A tyrosine on the face of a helix marks this site on stage III sporulation protein D, from the Terrabacteria group. A second tyrosine follows it in sequence, with an asparagine and a threonine on neighbouring turns. The binder is an antibody Fv, with heavy and light chains each numbered sequentially. All structures and binding effects described here are predicted; none are measured.

Target sequence: MRTSIVNRVLNEAYYIITTHKTIRQIAKVFNVSKSTVHKDLHERLLEIDKNLYMEVDKILKHHIEVRHLRGGEATKKKYLKLK

Starting Fv: VH: QVQLVQSGAEVKKPGSSVKVSCKASGGIFSSLTISWVRQAPGQGLEWMGWIIVRVGLTNYAQKFQGRVIITADESSNTAYMELNSLKSEDTAVYYCAKVHVYDDDDEKPSRDYFFDIWGQGTMVTVSS VL: DIVLTQTPLSLPVSLGDQASISCRSSQSLLDPSGVNQLHWYLQKPGQSPKLLIYKASNRFSGVPDRFSGSGSGTDFTLKISRVEAEDLGVYFCSQNLQFWLFTFGAGTKLELK

This is the structural model for those sequences.
């Protein structure tokens, strides 16, 4: 794996660990596609550093879990404003 | 606002170790990233490493790898830097600093990695 | 490693002078989104360093507007339009293009003639 790819993957991992940003947001910061970020954090990171992968994986799983709560909260806020 | 207060000056003999503390107040300690930077007398700044408190993840400058241990204790809101096998060239002021790593803009996220708040410094003198 | 070269290393001035400090990087400091990851710190005598300018040109909170940063890629400049006594000290540039790797320039000492 090229050094430039290793550096990008590590920067993405540290960024998500410190900021909790989504794959879409990380793609904007690193100016790469969402599919590239997904491969970087799921496949490439596991090859580079298993401990970082596990921490990143926790965050990504949490994003999926919270996504439905955010949808529910947005709907609730809209309803309360109509009152 | 976060404030960082460090432990007092220390005098050490070559071959010993020093452990400098950095107590945070005025914020949420677990959300912090704390960096350590030293400055030998009359010299510039030298980055040593950092810790992401929430997960205990550390990274060290290559020069210090194997000699430096950075830790955090959430129960006391305190980060620590331990430097082992001290030599006279380790005589320096040691600073802890908060790394600014967060923005609130979900639509235009950015990298905000700079040292926005510094501790007062801890003088460590290594002499025979 | 990214090397930061500051010039001059010492800058003697009179109060009221304009001052200009250079920081040159061995590699471009533009991140993938086009932001320059170059920061300036001032260390006054007997004090810890303090952030002055972040991301090349943004003044940190409480920094007077006589301080300005400019430049892009590899060449950066810090300017002081009218030097005051409180501005004396050592100015450091710093880079963090990769979050896990920080480096500093050697410093520029702003001192009275």
């Amino acid at each position: 794996m090229r050094t430039s790819i290793v550096n990008r993957v590590l920067n993405e991992a540290y960024y998500i660990i410190t900021t909790h940003k989504t794959i879409r947001q990380i793609a904007k910061v690193f100016n790469v596609s969402k599919s590239t970020v997904h491969k970087d954090l799921h496949e490439r990171l596991l090859e580079i550093d298993k401990n970082l992968y596990m921490e990143v994986d926790k965050i990504l799983k949490h994003h999926i879990e919270v996504r439905h709560l955010r949808g529910g909260e947005a709907t609730k806020k809209k309803y309360l404003k109509l009152k | 606002q976060v404030q960082l207060v460090q432990s007092g000056a220390e005098v050490k003999k070559p071959g010993s170790s020093v452990k400098v503390s950095c107590k945070a107040s005025g914020g949420i300690f677990s959300s912090l990233t704390i960096s350590w930077v030293r400055q030998a007398p009359g010299q510039g700044l030298e980055w040593m490493g950092w810790i992401i408190v929430r997960v205990g993840l550390t990274n060290y400058a290559q020069k210090f790898q194997g000699r430096v241990i950075i830790t955090a204790d959430e129960s006391s809101n305190t980060a620590y830097m331990e430097l082992n096998s001290l030599k006279s060239e380790d005589t320096a002021v040691y600073y802890c600093a908060k790394v600014h790593v967060y923005d609130d803009d979900d639509e235009k996220p950015s990298r905000d990695y700079f040292f926005d708040i510094w501790g007062q410094g801890t003088m460590v003198t290594v002499s025979s | 490693d990214i090397v930061l070269t500051q010039t001059p290393l010492s800058l003697p001035v009179s109060l009221g002078d304009q001052a200009s400090i250079s920081c040159r990087s061995s590699q471009s400091l533009l991140d993938p989104s086009g932001v320059n990851q170059l920061h300036w710190y001032l260390q006054k005598p007997g004090q810890s360093p303090k952030l002055l300018i972040y991301k090349a040109s943004n003044r940190f909170s409480g920094v007077p507007d006589r301080f300005s940063g400019s430049g892009s890629g590899t060449d950066f400049t810090l300017k002081i339009s009218r030097v005051e006594a409180e501005d004396l000290g050592v100015y450091f540039c710093s880079q963090n293009l990769q979050f896990w790797l920080f480096t500093f320039g050697a410093g520029t000492k702003l001192e009275l003639k």

That tyrosine, target Y14, lies against heavy W50 and L57 and light F99 and W100. Heavy CDR-H3 covers target Y15 and T18 and extends acidic side chains to K21 and K28. Below, binder residues are marked heavy or light, and their partners belong to the target. Each mutant is built on, and compared with, the reference: the best design so far, initially the starting Fv.

The first mutant combines heavy R111Y, light S33Y and light F99L. Heavy R111 lies against Y15, V29 and F30, light S33 grazes K28 and V29, and light F99 contacts Y14 and T18 while its backbone hydrogen-bonds to N11. The mutant shows reduced predicted binding. No reliable pose emerges, and no single replacement can be blamed.

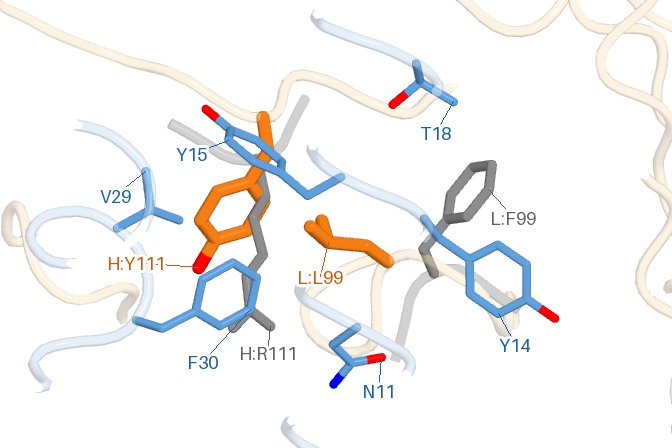
Light F99L and heavy R111Y near target N11, Y14, Y15 and F30, with old side chains gray, new ones orange and the target blue. In every panel, a dashed line is a polar contact in that particular model; the discussion ignores those that don't recur across predictions.

Heavy V101S replaces a valine resting on T18. Binding drops sharply, per the model. The complex has no dependable geometry, suggesting that a small polar group cannot substitute for nonpolar cover on the threonine.

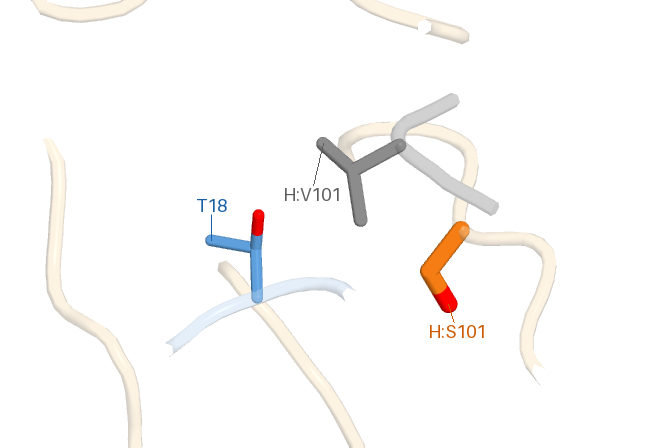
Heavy V101S beside target T18.

Heavy R111W and light F99H exchange the residues covering Y15 and Y14. Binding is expected to stay about level with the reference, which is retained. The tryptophan keeps the arginine's partners and the histidine adds a hydrogen bond to the N11 backbone, but the salt bridge from heavy D106 to K21 disappears, perhaps offsetting any gain.

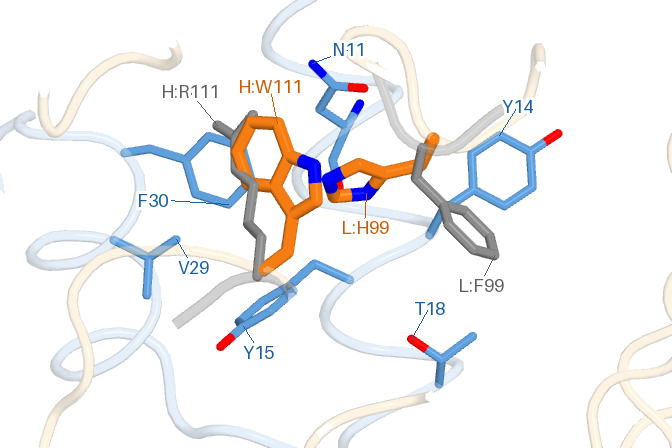
Light F99H and heavy R111W near target N11, Y14, Y15 and F30.

Heavy H100K, E107D and R111Y alter, respectively, a residue with no steady target contact, the salt bridge to K28 and the cover on Y15. The predicted verdict is strongly unfavorable. No credible pose results; three changes within CDR-H3 may disturb the loop's shape.

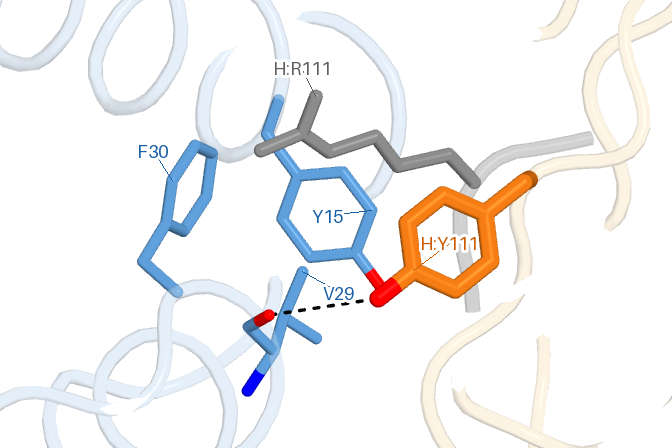
Heavy R111Y near target Y15, V29 and F30.

Light S33F enlarges the serine that skims K28 and V29. Predicted binding is greatly reduced. The mutant finds no settled pose, plausibly because a ring crowds this end of the target helix, as light S33Y may also have done.

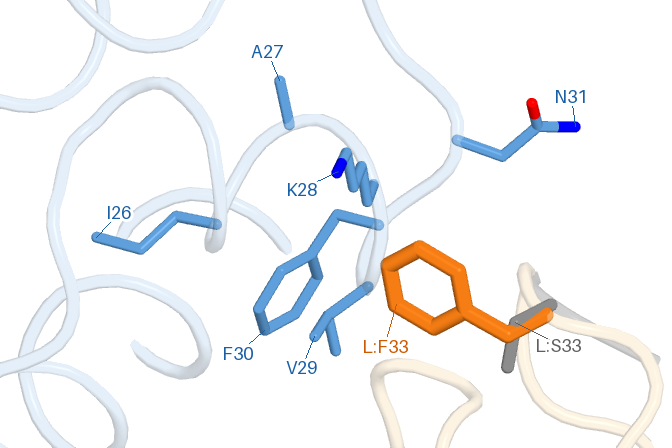
Light S33F overlaid on the reference pose, near target K28, V29 and F30.

Heavy V101I and Y113I change two partners of T18; the tyrosine hydrogen-bonds to it and also lies against Y15. The modelled consequence is strengthened binding, and this mutant becomes the reference. Heavy I101 stays on T18, heavy I113 makes no steady contact, and light Q98 and F99 gain contacts with N11. Fuller nonpolar cover of T18 may help, though the two replacements are not separated.

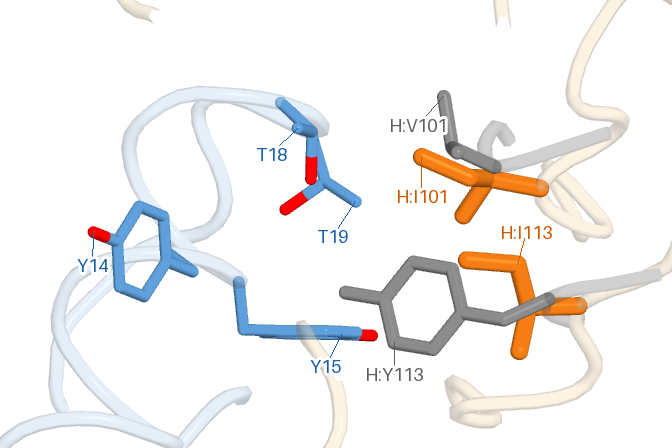
Heavy V101I and Y113I near target Y15, T18 and T19.

Heavy I52V, I101V and E107D each remove one carbon, from residues touching I17 and T18, T18, and K28, respectively. The mutant shows weaker predicted binding. Heavy V101 contacts T18 and T19, but heavy V52 and D107 scarcely reach their partners, so lost reach is a likely cause.

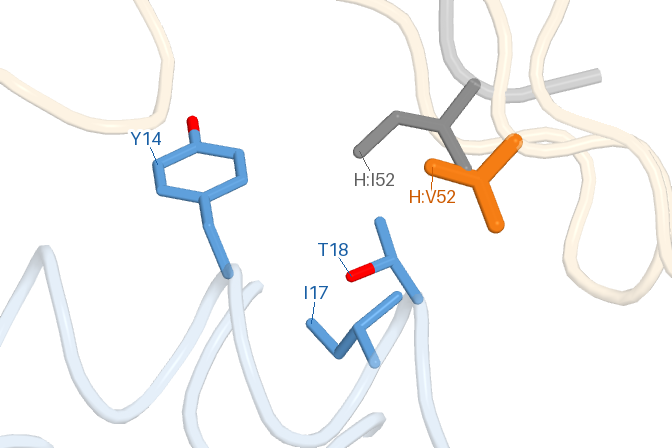
Heavy I52V near target Y14, I17 and T18.

Heavy R111K keeps the positive charge of a residue now resting on Y15 and V29. Binding falls in the model. The lysine only brushes those residues, which suggests that arginine's broad, flat guanidinium group matters more than its charge.

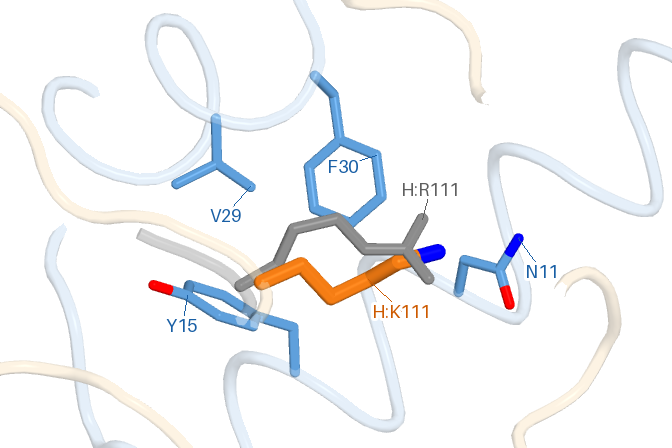
Heavy R111K near target Y15, V29 and F30.

Heavy T33S trims a marginal neighbour of T18, while heavy I52R replaces the isoleucine on I17 and T18. Binding is expected to decrease. The arginine retains T18 and hydrogen-bonds to the I17 backbone, but light Q98 loses its bond to N11. A flexible, charged chain may suit this patch less well than a compact nonpolar one.

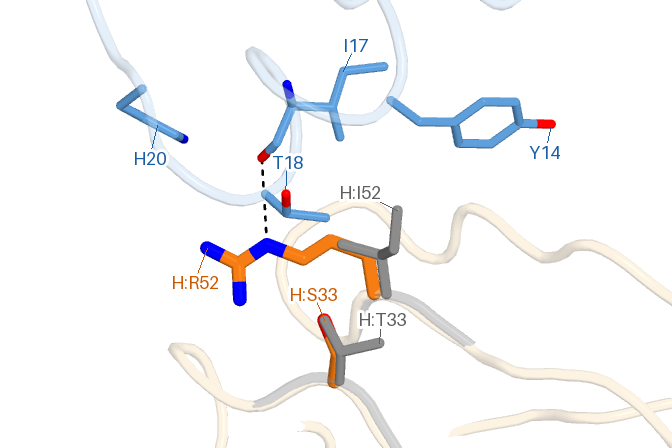
Heavy I52R and T33S near target I17, T18 and H20.

Heavy I28W changes a residue with no lasting target contact, and heavy L57I one that lies on Y14 and L52. The computed verdict is favorable, and both replacements enter the reference. Heavy I57 now meets L52 and E55, while heavy W28 remains off the target. The altered branching may fit better, but an indirect effect of the tryptophan cannot be excluded.

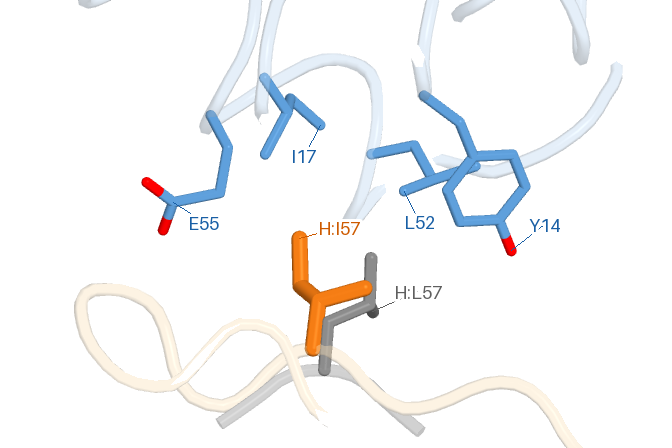
Heavy L57I near target Y14, L52 and E55.

Heavy R111Y is paired with light F99H; the arginine touches Y15 and V29, the phenylalanine N11, Y14 and Y15. Predicted binding is reduced. The tyrosine adds F30 and a hydrogen bond to N11, while the histidine shifts toward N7 and L10. Light Q98 loses its N11 bond and light W100 leaves L10, so rearrangement of CDR-L3 may be the cost.

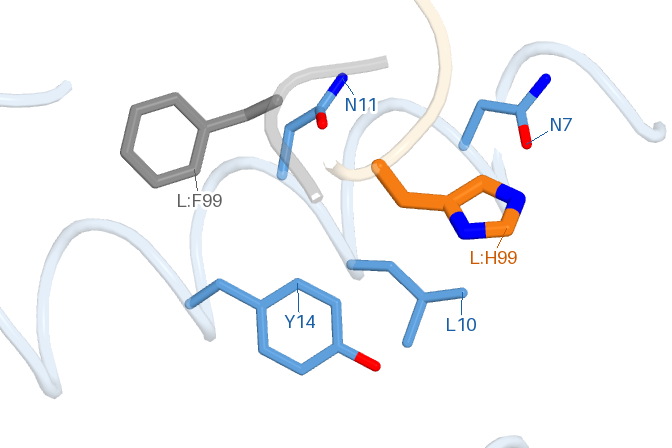
Light F99H near target N7, L10, N11 and Y14, with the old binder overlaid on the new pose.

Heavy D106F and P109V affect an aspartate loosely adjoining K21 and Q25 and a proline seated on Q25, K28 and V29. The predicted consequence is weakened binding. The phenylalanine reaches T75 and Y79, but the valine gives up K28 and heavy R111 leaves Y15. Outlying contacts apparently fail to repay losses nearer the centre.

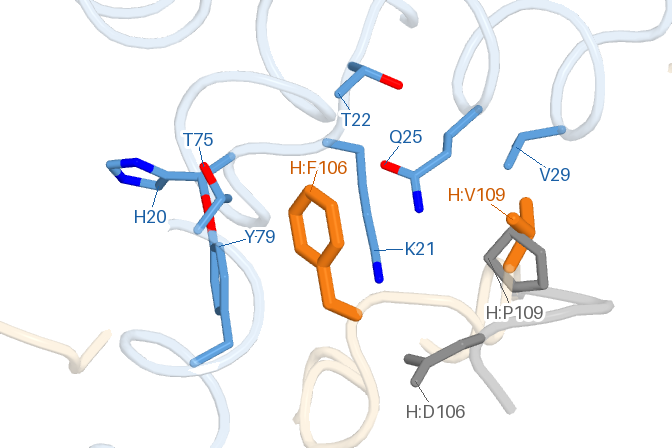
Heavy D106F and P109V near target Q25, V29, T75 and Y79, with the old binder overlaid on the new pose.

Heavy I52T and I101Q replace two nonpolar neighbours of T18, and light F99M replaces the ring against N11, Y14 and Y15. The mutant shows much weaker predicted binding. The methionine keeps both tyrosines, but heavy T52 holds only I17 and heavy Q101 makes no steady contact. As with heavy V101S, polarity beside T18 is a plausible culprit.

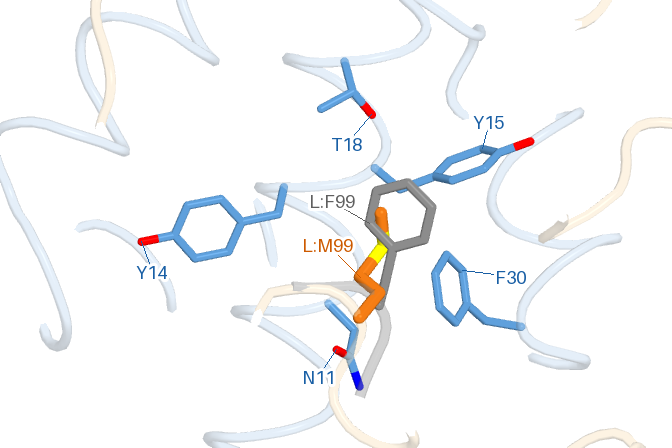
Light F99M near target N11, Y14 and Y15.

Heavy T58Y enlarges a residue at the fringe of Y14. Binding declines, according to the model. The tyrosine does not engage the target, and contacts shift elsewhere, with heavy N59 leaving Y14 and heavy R111 leaving Y15. The effect is probably indirect.

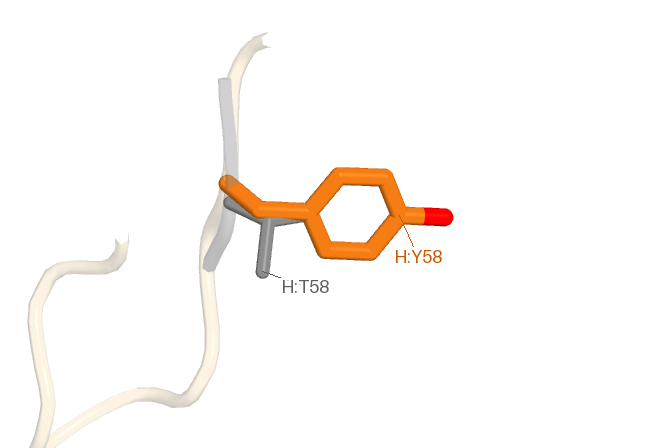
Heavy T58Y, with no target residue close enough to be drawn.

Heavy D106M replaces the aspartate near K21 and Q25, and light Q98L a glutamine that touches N7 and hydrogen-bonds to N11. Binding is expected to remain roughly level, so the reference stands. The methionine settles on Q25, and the leucine keeps N7 without the hydrogen bond. Small gains and losses may cancel.

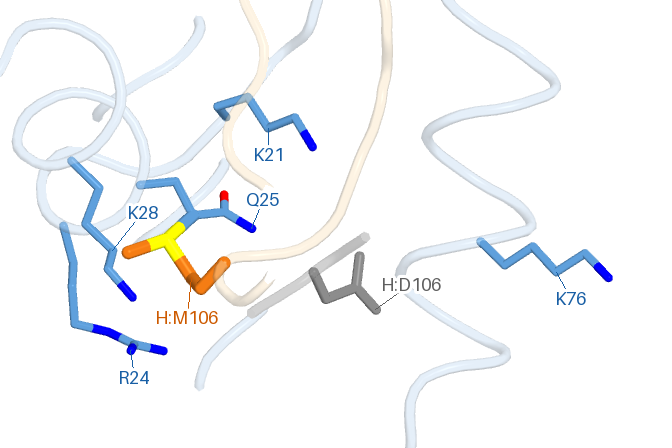
Heavy D106M near target K21, Q25 and K28.

Heavy R111Y, heavy D112A and light F99I change the cover on Y15 and V29, an aspartate without steady contact, and the ring against N11, Y14 and Y15. The predicted verdict is favorable, and all three are carried forward. Heavy Y111 extends to F30 and light I99 keeps its predecessor's partners. New hydrogen bonds join heavy D103 to Y15, light Q98 to N7 and the light L97 backbone to N11. Since heavy R111Y also appears in poorer mutants, its value may depend on its companions.

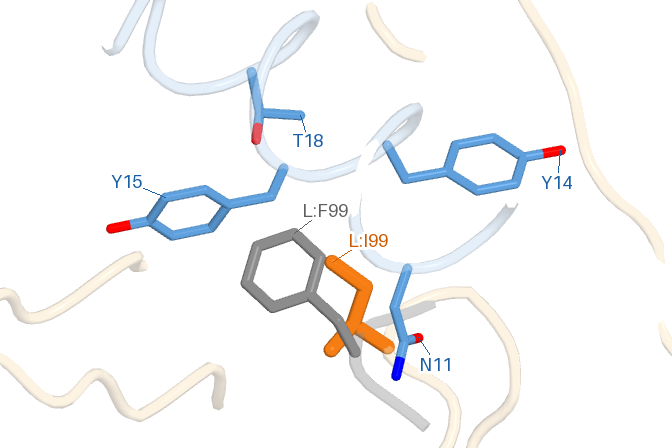
Light F99I near target N11, Y14 and Y15.

Heavy I113Y restores the original residue where the isoleucine has no steady partner. Predicted binding is improved, and the mutant becomes the reference. The ring lies against Y15 and T18 and hydrogen-bonds to T18, combining packing and polar recognition as isoleucine cannot. This hints that the earlier double replacement gained despite heavy Y113I, although the background has since changed.

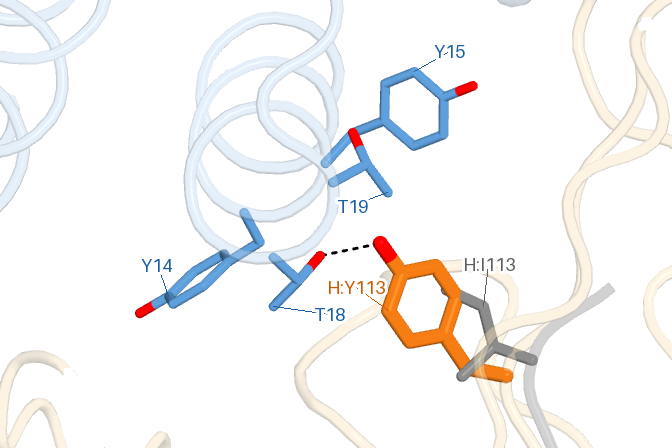
Heavy I113Y near target Y15 and T18.

Light I99Y replaces the isoleucine on N11 and Y14. The modelled consequence is greatly weakened binding. The tyrosine keeps the backbone bond to N11 but leaves Y14 for Y15 and F30, and light S33 loses a hydrogen bond to the V29 backbone. Phenylalanine was accommodated here earlier, so the added hydroxyl or competition with heavy Y111 may be responsible.

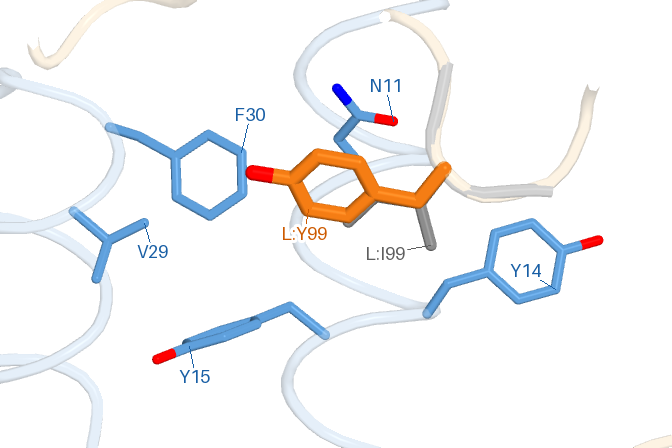
Light I99Y near target N11, Y14, Y15 and F30.

The best design overall is therefore the reference carrying heavy I28W, L57I, V101I, R111Y and D112A and light F99I, with heavy Y113 restored. Its interface is modelled with confidence, and its predicted binding is far better than that of the starting Fv.

Final Fv: VH: QVQLVQSGAEVKKPGSSVKVSCKASGGWFSSLTISWVRQAPGQGLEWMGWIIVRVGITNYAQKFQGRVIITADESSNTAYMELNSLKSEDTAVYYCAKVHIYDDDDEKPSYAYFFDIWGQGTMVTVSS VL: DIVLTQTPLSLPVSLGDQASISCRSSQSLLDPSGVNQLHWYLQKPGQSPKLLIYKASNRFSGVPDRFSGSGSGTDFTLKISRVEAEDLGVYFCSQNLQIWLFTFGAGTKLELK

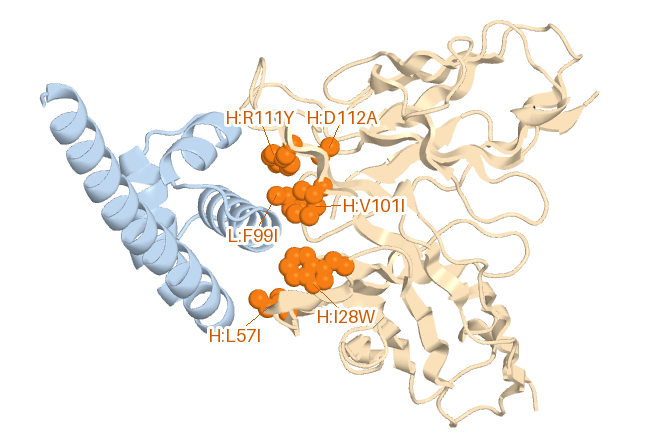
The final complex, with the target pale blue, the binder pale orange and side chains that differ from the start as orange spheres.

The predictions favor close cover of the target helix bearing N11, Y14, Y15 and T18. Y14 is enclosed by the tryptophans at heavy 50 and light 100 and the isoleucine at light 99. T18 prefers branched nonpolar side chains at heavy 52 and 101, with a hydrogen-bonding tyrosine at heavy 113. The patch formed by Y15, V29 and F30 suits a broad, flat group at heavy 111. Around this core, CDR-L3 supplies hydrogen bonds to N7 and N11, heavy I57 covers L52, heavy R54 bonds to H20, and heavy D103 and D105 pair with K21.

The predictions disfavor small or polar replacements at heavy 52 and 101, lysine at heavy 111, rings at light 33, and tyrosine at heavy 58 or, in the final setting, light 99. They also weigh against reaching for distant contacts at the expense of the two central tyrosines.